Scientist: A tyrosine, set among histidines, marks this site on a Rieske domain-containing protein from Alphaproteobacteria.

The target sequence is: MSECYVCKVEELADGDVRIVKESGIEIGVIHQGGAYYAYQNLCPHQGGPACEGLRLPQVVDVIGEGGLFVGQRFDEADMHIVCPWHGYEYHLTSGEHVCNAALKLRKFEVSTRDGGIYVHV

The starting minibinder, of 83 residues, is: RLYKDADGVPDFYVYQDADGDFDVVPVDPSVTDEEIDAAVAEGRARPGVRVALVNVPASDLDLSDEQIERKVKARAAQILRQQ

Predicted complex (target, then binder):
């Protein structure tokens, strides 16, 4: 297991991603909702750059009285990584595809130390 | 009725015209990734048209077609705003 320096904490703002290359693989290091996540930048569907896409919250219908649809909201507690090639979505916290848990992004651990962000490969 | 592809994930093309109106078209599960890519490229070549690919999470597959279409349009709007 190796430790790879990514950047300073202030250099990766909430909502941003940084792609690093270590040991022949690309790793996306994501700052979202006050936490850090790291996944291989490789969509298991067709090999697309999964971490270079968007992070988007789950869409939730708002249902009012009598079961009436009244609008939509975005559940930021359920953020998804969206691959830019075919729109495959993976839960940010687990890397599992939202429909098929057998499809997963390879996950890495992230730590902070002395004002720096590190990914453990 | 919506179809799942081989990975258990239904796909939609979502077209947005120059007026901002959305058209949601389900992807036939028999089409290949190459055919999907070609369809997206063809749609994007049309003046004033933008195209997103949207997948539906498993938790939504039991919803009515109308409910799914609303969620698909909402996701497409999010994707297209970022393009």
């Amino acid at each position: 297991m190796s430790e790879c320096y990514v950047c300073k904490v202030e250099e990766l703002a909430d909502g941003d991603v940084r792609i690093v290359k270590e040991s022949g693989i690309e790793i996306g290091v994501i700052h979202q909702g006050g936490a850090y996540y790291a996944y291989q930048n490789l969509c298991p569907h067709q090999g697309g750059p999964a971490c270079e896409g968007l992070r988007l919250p789950q869409v939730v219908d708002v249902i009012g009285e009598g079961g009436l649809f009244v609008g939509q909201r975005f559940d930021e507690a359920d953020m998804h990584i969206v691959c830019p090639w075919h729109g495959y979505e993976y839960h940010l916290t687990s890397g599992e595809h939202v429909c098929n848990a057998a499809l997963k992004l390879r996950k890495f651990e992230v730590s902070t130390r002395d004002g720096g962000i590190y990914v453990h490969v | 009725r919506l179809y799942k592809d081989a990975d258990g994930v239904p796909d939609f093309y979502v077209y947005q015209d120059a007026d901002g109106d959305f058209d949601v078209v389900p992807v036939d599960p028999s089409v290949t990734d190459e055919e999907i890519d070609a369809a997206v490229a063809e749609g994007r070549a049309r003046p004033g048209v933008r195209v997103a690919l949207v997948n539906v999470p498993a938790s939504d597959l039991d919803l009515s077609d109308e409910q799914i279409e609303r969620k698909v349009k909402a996701r497409a709007a999010q994707i297209l705003r970022q393009q």

What kind of evidence do we have?

Colleague: Structures and outcomes alike are computed predictions, with no experiment behind them. In the starting model, a binder loop and strand meet that tyrosine, target Y88. The binder's first helix reaches target H45, Q46 and H86, and its second lies across the strand carrying target L56 and V59.

Scientist: The first round changes the binder by D7→L + D11→T. What happens?

Colleague: The modelled interaction gets stronger, making this the current lead. In the loop, L7 gives up aspartate's hydrogen bond to target Y88 but still rests against Y88 and L103, adds H45 and keeps its backbone bond to N100. Leucine plausibly suits those rings and hydrocarbon surfaces. T11, on the first strand, only grazes the target, though neither substitution is tested alone.

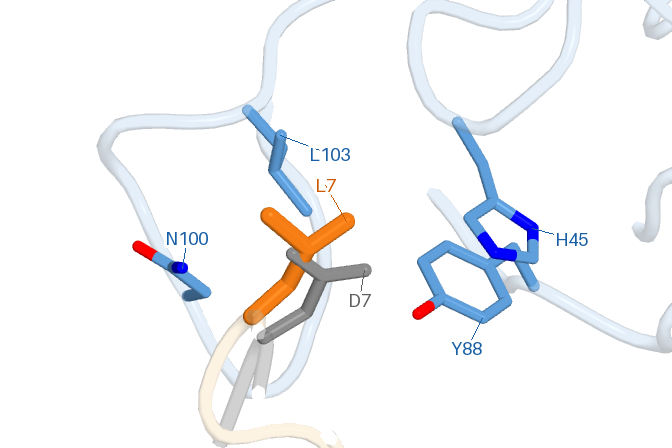
D7→L beside target H45, Y88, N100 and L103, with the old side chain gray, the new one orange and target residues blue. In every panel, a dashed line is a polar contact in that particular model; the description keeps to bonds found in a majority of the models.

Scientist: Building on that, what about D23→E + Q82→R?

Colleague: The predicted effect is neutral, so the current lead stays. Position 23, on the second strand, has no lasting target contact either way. On the second helix, arginine leans on target L54 just as glutamine does.

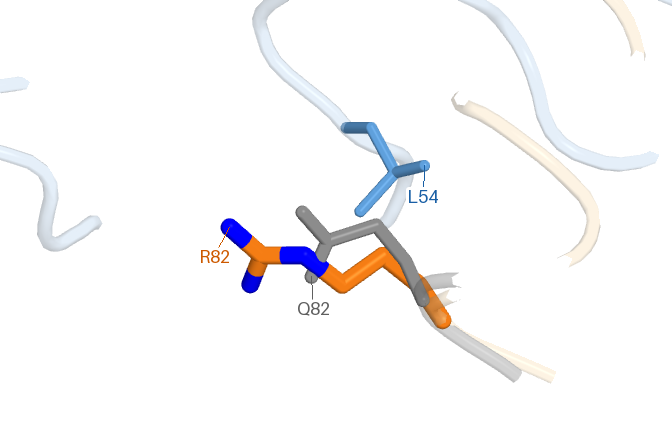
Q82→R next to target L54.

Scientist: And K4→V + A39→L?

Colleague: That is a far poorer predicted binder. Neither loop position 4 nor first-helix position 39 steadily touches the target, before or after. Binder D33 loses its hydrogen bonds to target H45 and Q46, but the contacts don't reveal why.

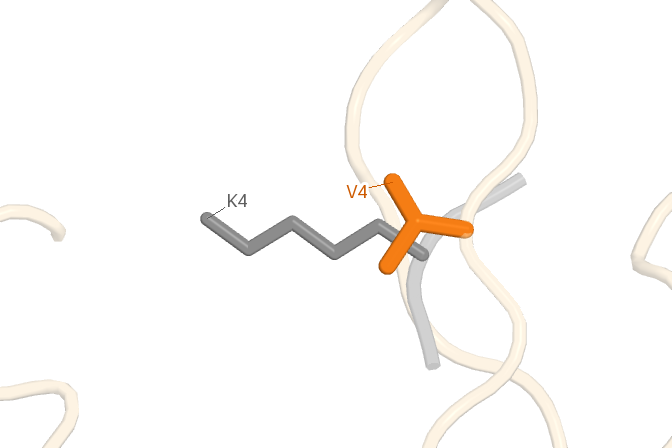
K4→V, with no target residue near enough to draw.

Scientist: How does V9→E + L53→S fare?

Colleague: The calculation strongly disfavors it and cannot place the binder reliably. In the current lead, loop residue V9 sits against target Y88 and H97, and L53, on the third strand, covers target H86. Polar replacements may serve those rings poorly.

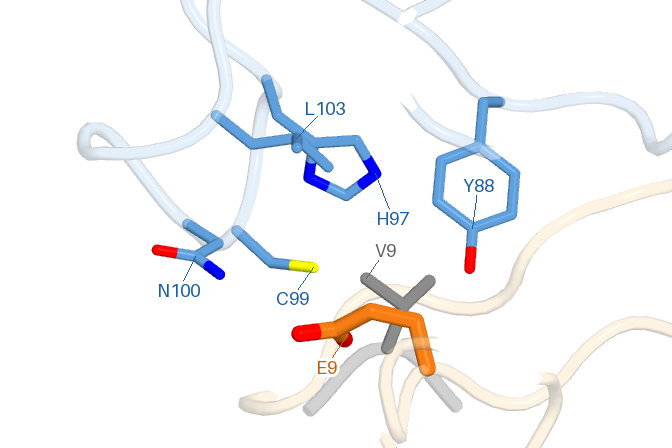
V9→E among target Y88, H97, C99, N100 and L103.

Scientist: What does D37→E + L53→I do?

Colleague: It weakens the modelled interaction. On the first helix, E37 keeps the hydrogen bond to target H86 and adds packing there, while I53 still touches that histidine. Binder R75 loses its packing against target E89, but the local contacts offer no clear explanation.

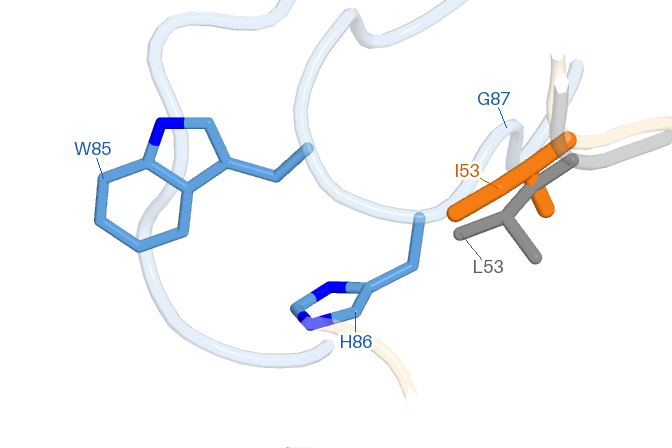
L53→I near target W85, H86 and G87.

Scientist: What comes of K71→V + R75→K, both on the second helix?

Colleague: The predicted effect is strongly negative. V71 still touches target V59 but loses lysine's hydrogen bond to its backbone, along with contact with target D61. K75 keeps the salt bridge to target E89, yet drops arginine's contact with L56 and hydrogen bonds to H80 and the P57 backbone. Charge alone probably cannot replace arginine's branched array of hydrogen-bond donors.

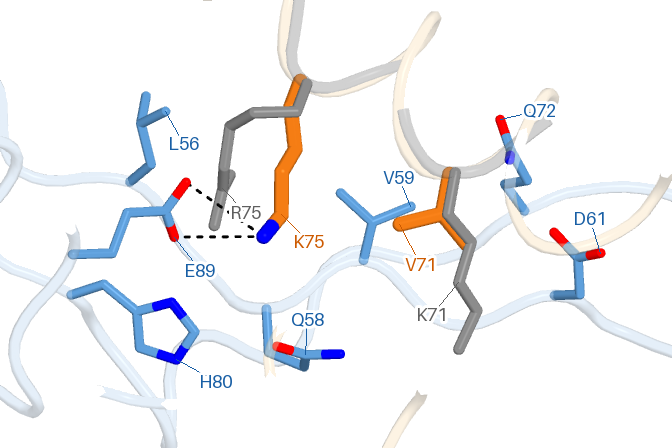
K71→V + R75→K with target L56, Q58, V59, D61, Q72, H80 and E89.

Scientist: Suppose the pair is L53→A + K71→T.

Colleague: That makes a poorer predicted binder. Alanine no longer reaches target H86, and threonine only brushes target V59, D61 and Q72, without lysine's hydrogen bond. Both may simply be too short. Binder D33 also trades target H45 and Q46 for H86.

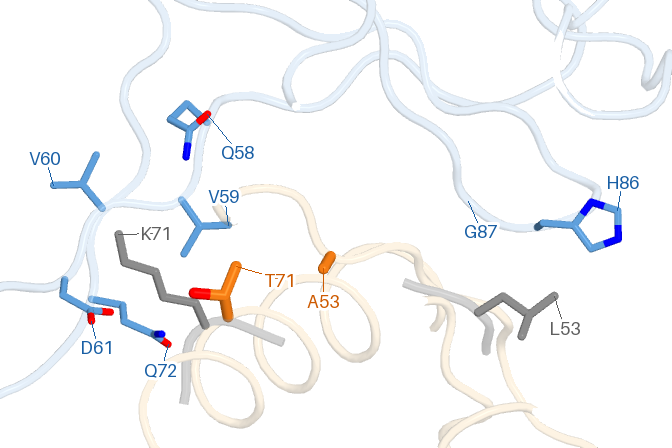
L53→A + K71→T with target Q58, V59, V60, D61, Q72, H86 and G87.

Scientist: How about I36→Y + N55→L?

Colleague: The modelled interaction gets much weaker, with no dependable binding arrangement. I36, on the first helix, only skims target H86. N55, on the third strand, rests on target Y88 and hydrogen-bonds to H97 and the backbone of G87 and E89. Leucine's side chain cannot make those bonds, a likely cost, though tyrosine's bulk could also matter.

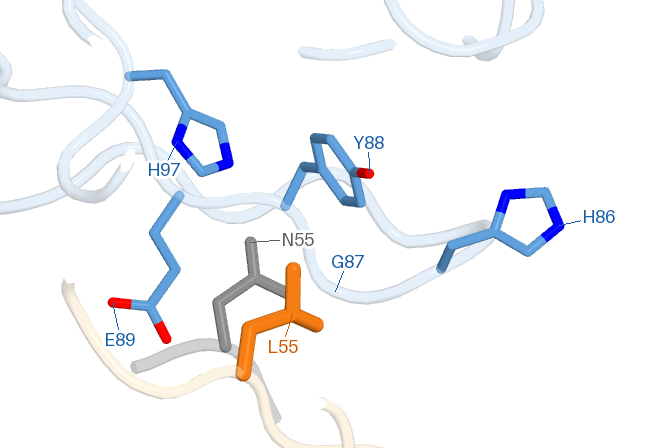
N55→L among target H86, G87, Y88, E89 and H97.

Scientist: What of V56→N + D60→N, in the loop after that strand?

Colleague: They are heavily disfavored by the calculation. Position 56 swaps a faint contact with target C99 for one with Q58, which position 60 stops touching. The binder shifts, and its D33 loses the bonds to target H45 and Q46. This loop may help position the binder despite making little contact.

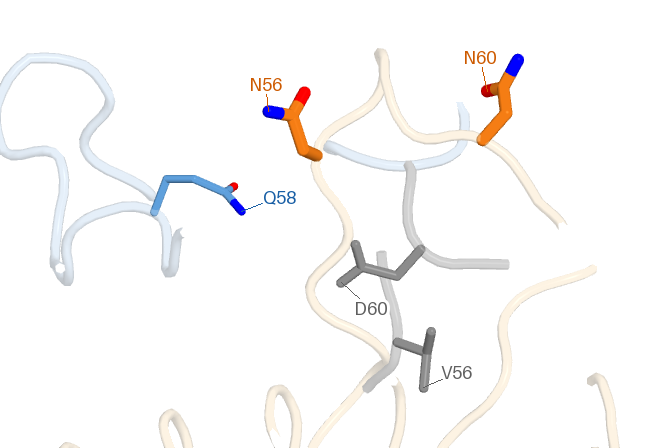
V56→N + D60→N near target Q58, with the old binder laid onto the new pose.

Scientist: Where does A58→V + A74→M land?

Colleague: It is a much poorer predicted binder. On the second helix, M74 extends alanine's contact with target V59 to Q72 and F74. In the loop, V58 touches target C99 but loses the backbone-to-backbone hydrogen bond with V98. That loss may outweigh the added packing, or methionine may crowd the helix.

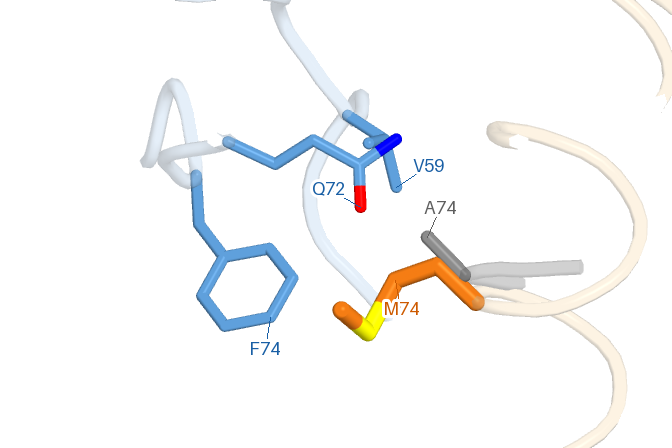
A74→M beside target V59, Q72 and F74.

Scientist: And a round with D5→V + D33→H?

Colleague: The predicted effect is large and negative. Valine removes the loop's hydrogen bond from D5 to target Y88, and binder L7 loses its backbone bond to target N100. H33 preserves aspartate's hydrogen bonds to target H45 and Q46, so the loop is the likelier source of trouble.

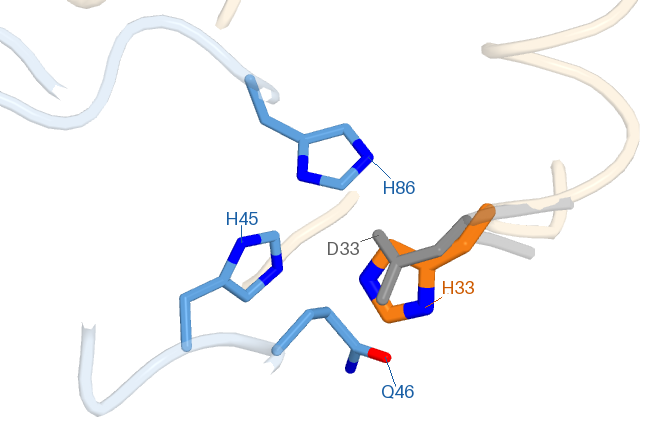
D33→H with target H45, Q46 and H86.

Scientist: What happens with L7→V + V9→N?

Colleague: The calculation sharply disfavors them, leaving the binder's placement uncertain. L7 and V9 together cover target H45, Y88, H97 and L103. Shortening one and making the other polar presumably spoils that fit.

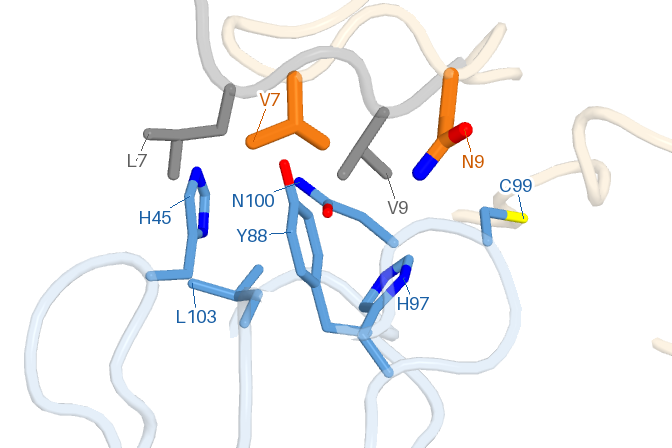
L7→V + V9→N among target H45, Y88, H97, C99, N100 and L103.

Scientist: How does P57→S + A58→N compare?

Colleague: The modelled interaction gets weaker. Serine keeps proline's contact with target V98. N58 gains packing and a hydrogen bond to the backbone of target C99, but the backbone pairing with V98 disappears. Valine at 58 loses it too, suggesting that alanine's small size accommodates this bond.

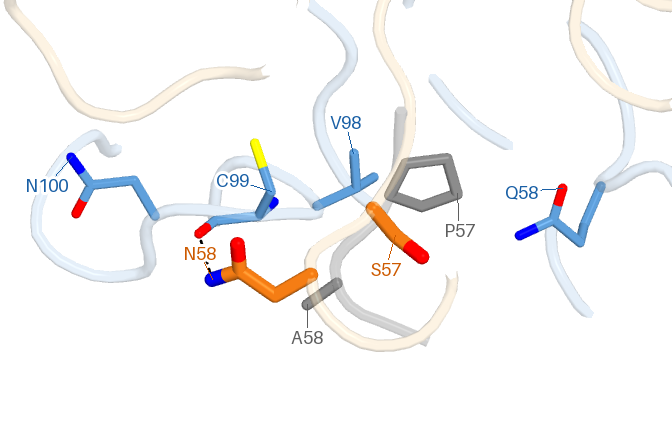
P57→S + A58→N near target Q58, V98, C99 and N100.

Scientist: What about Q67→R + R75→A, on the second helix?

Colleague: The result is a far poorer predicted binder. R67 turns a glancing contact with target D61 into a salt bridge. A75, however, loses arginine's salt bridge to target E89 and its hydrogen bonds, and scarcely reaches target L56. The new ion pair apparently cannot make up for that network.

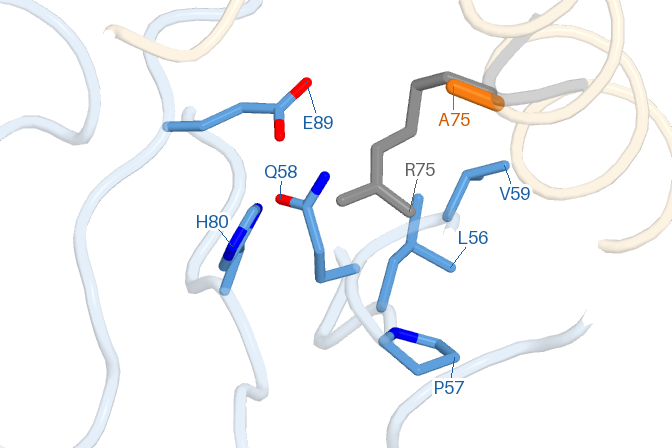
R75→A with target L56, P57, Q58, V59, H80 and E89.

Scientist: And D33→E + R75→T?

Colleague: The predicted effect is strongly negative, and no trustworthy complex emerges. Glutamate lengthens the side chain that bonds to target H45 and Q46, while threonine lacks arginine's reach and charge for target E89. Every pair replacing binder R75 fares badly, which points to that loss without isolating it.

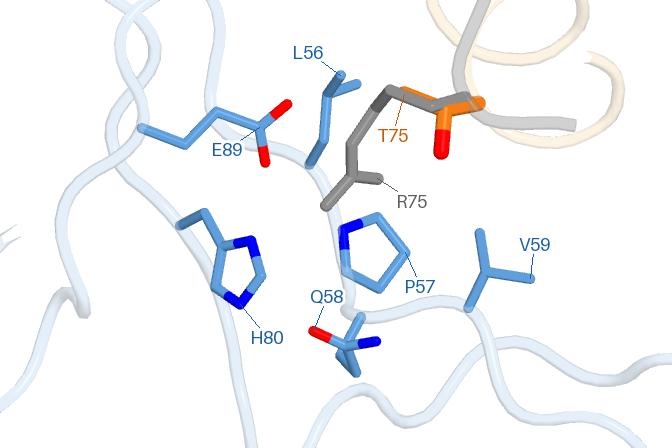
R75→T with target L56, P57, Q58, V59, H80 and E89.

Scientist: What does L7→D + L53→S give?

Colleague: A much weaker modelled interaction, without a reliable placement. It removes the leucines that lie against target H45, Y88, L103 and H86. The starting design docks with D7, whereas neither design with S53 docks convincingly, so I suspect serine more.

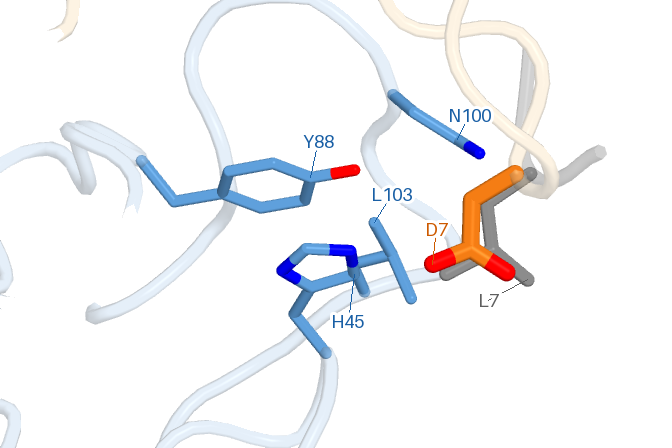
L7→D beside target H45, Y88, N100 and L103.

Scientist: How does N55→F + Q67→R turn out?

Colleague: It is strongly disfavored by the calculation, which leaves the binding geometry unresolved. R67 permits a defined complex in its earlier pairing, so suspicion falls on F55. Like leucine, phenylalanine cannot supply asparagine's hydrogen bonds to target H97 and the nearby backbone, and it needs more room.

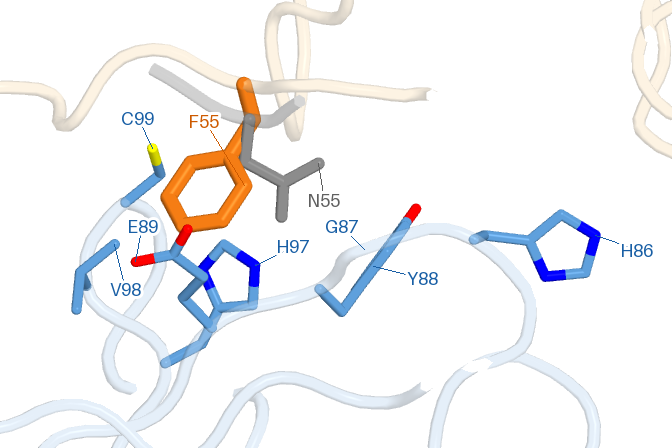
N55→F among target H86, G87, Y88, E89, H97, V98 and C99.

Scientist: What about S59→E + I68→R?

Colleague: This is a better predicted binder and becomes the current lead. Loop residue S59 only grazes target Q58, whereas the longer glutamate hydrogen-bonds to it, despite the nearby negative charge of target D78. Position 68, on the second helix, has no lasting target contact either way. The new bond may explain the gain, but arginine could contribute indirectly.

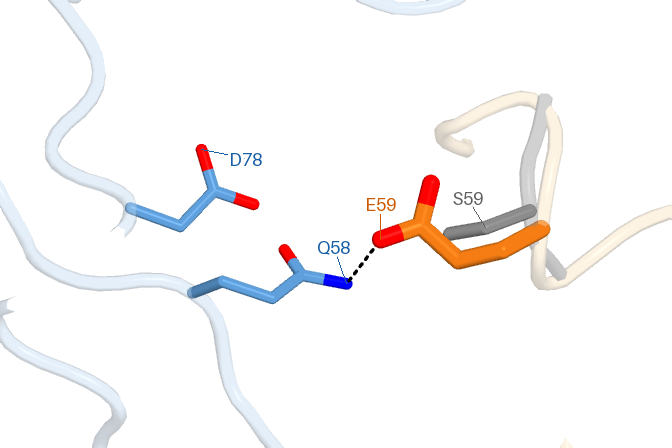
S59→E near target Q58 and D78.

Scientist: Which design comes out best overall?

Colleague: The one carrying D7→L + D11→T + S59→E + I68→R, a far better predicted binder than the start, with a confidently modelled interface.

Its sequence is: RLYKDALGVPTFYVYQDADGDFDVVPVDPSVTDEEIDAAVAEGRARPGVRVALVNVPAEDLDLSDEQRERKVKARAAQILRQQ

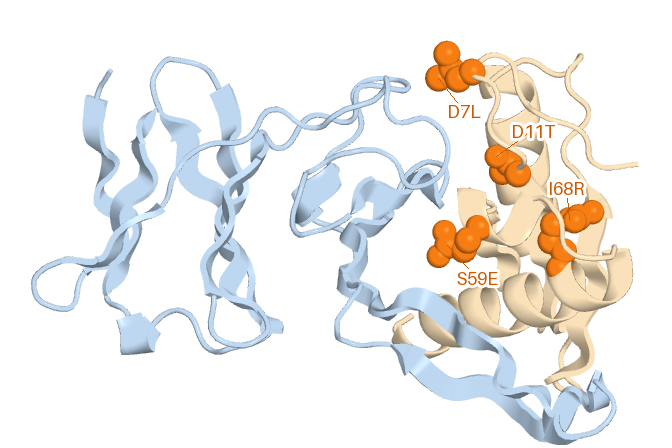
The whole final complex, with the target pale blue, the binder pale orange and side chains that differ from the start as orange spheres.

Scientist: So what does this target want from a binder?

Colleague: The substitutions come in pairs, so individual preferences are inferences. Around target Y88, the predictions favor nonpolar side chains at binder L7 and V9, with hydrogen bonding from binder D5 and N55. They favor leucine at 53 against target H86, and aspartates at 33 and 37 for target H45, Q46 and H86. A small alanine at 58 suits backbone pairing with target V98, and glutamate at 59 reaches target Q58.

On the binder's second helix, they favor long, positive side chains: R70 pairs with target D61, K71 bonds to the backbone of target V59, and R75 links target P57, H80 and E89. They argue against shortening 71 or 75, making 9 or 53 polar, putting a hydrophobic residue at 55, or gaining new contacts at the expense of these hydrogen bonds.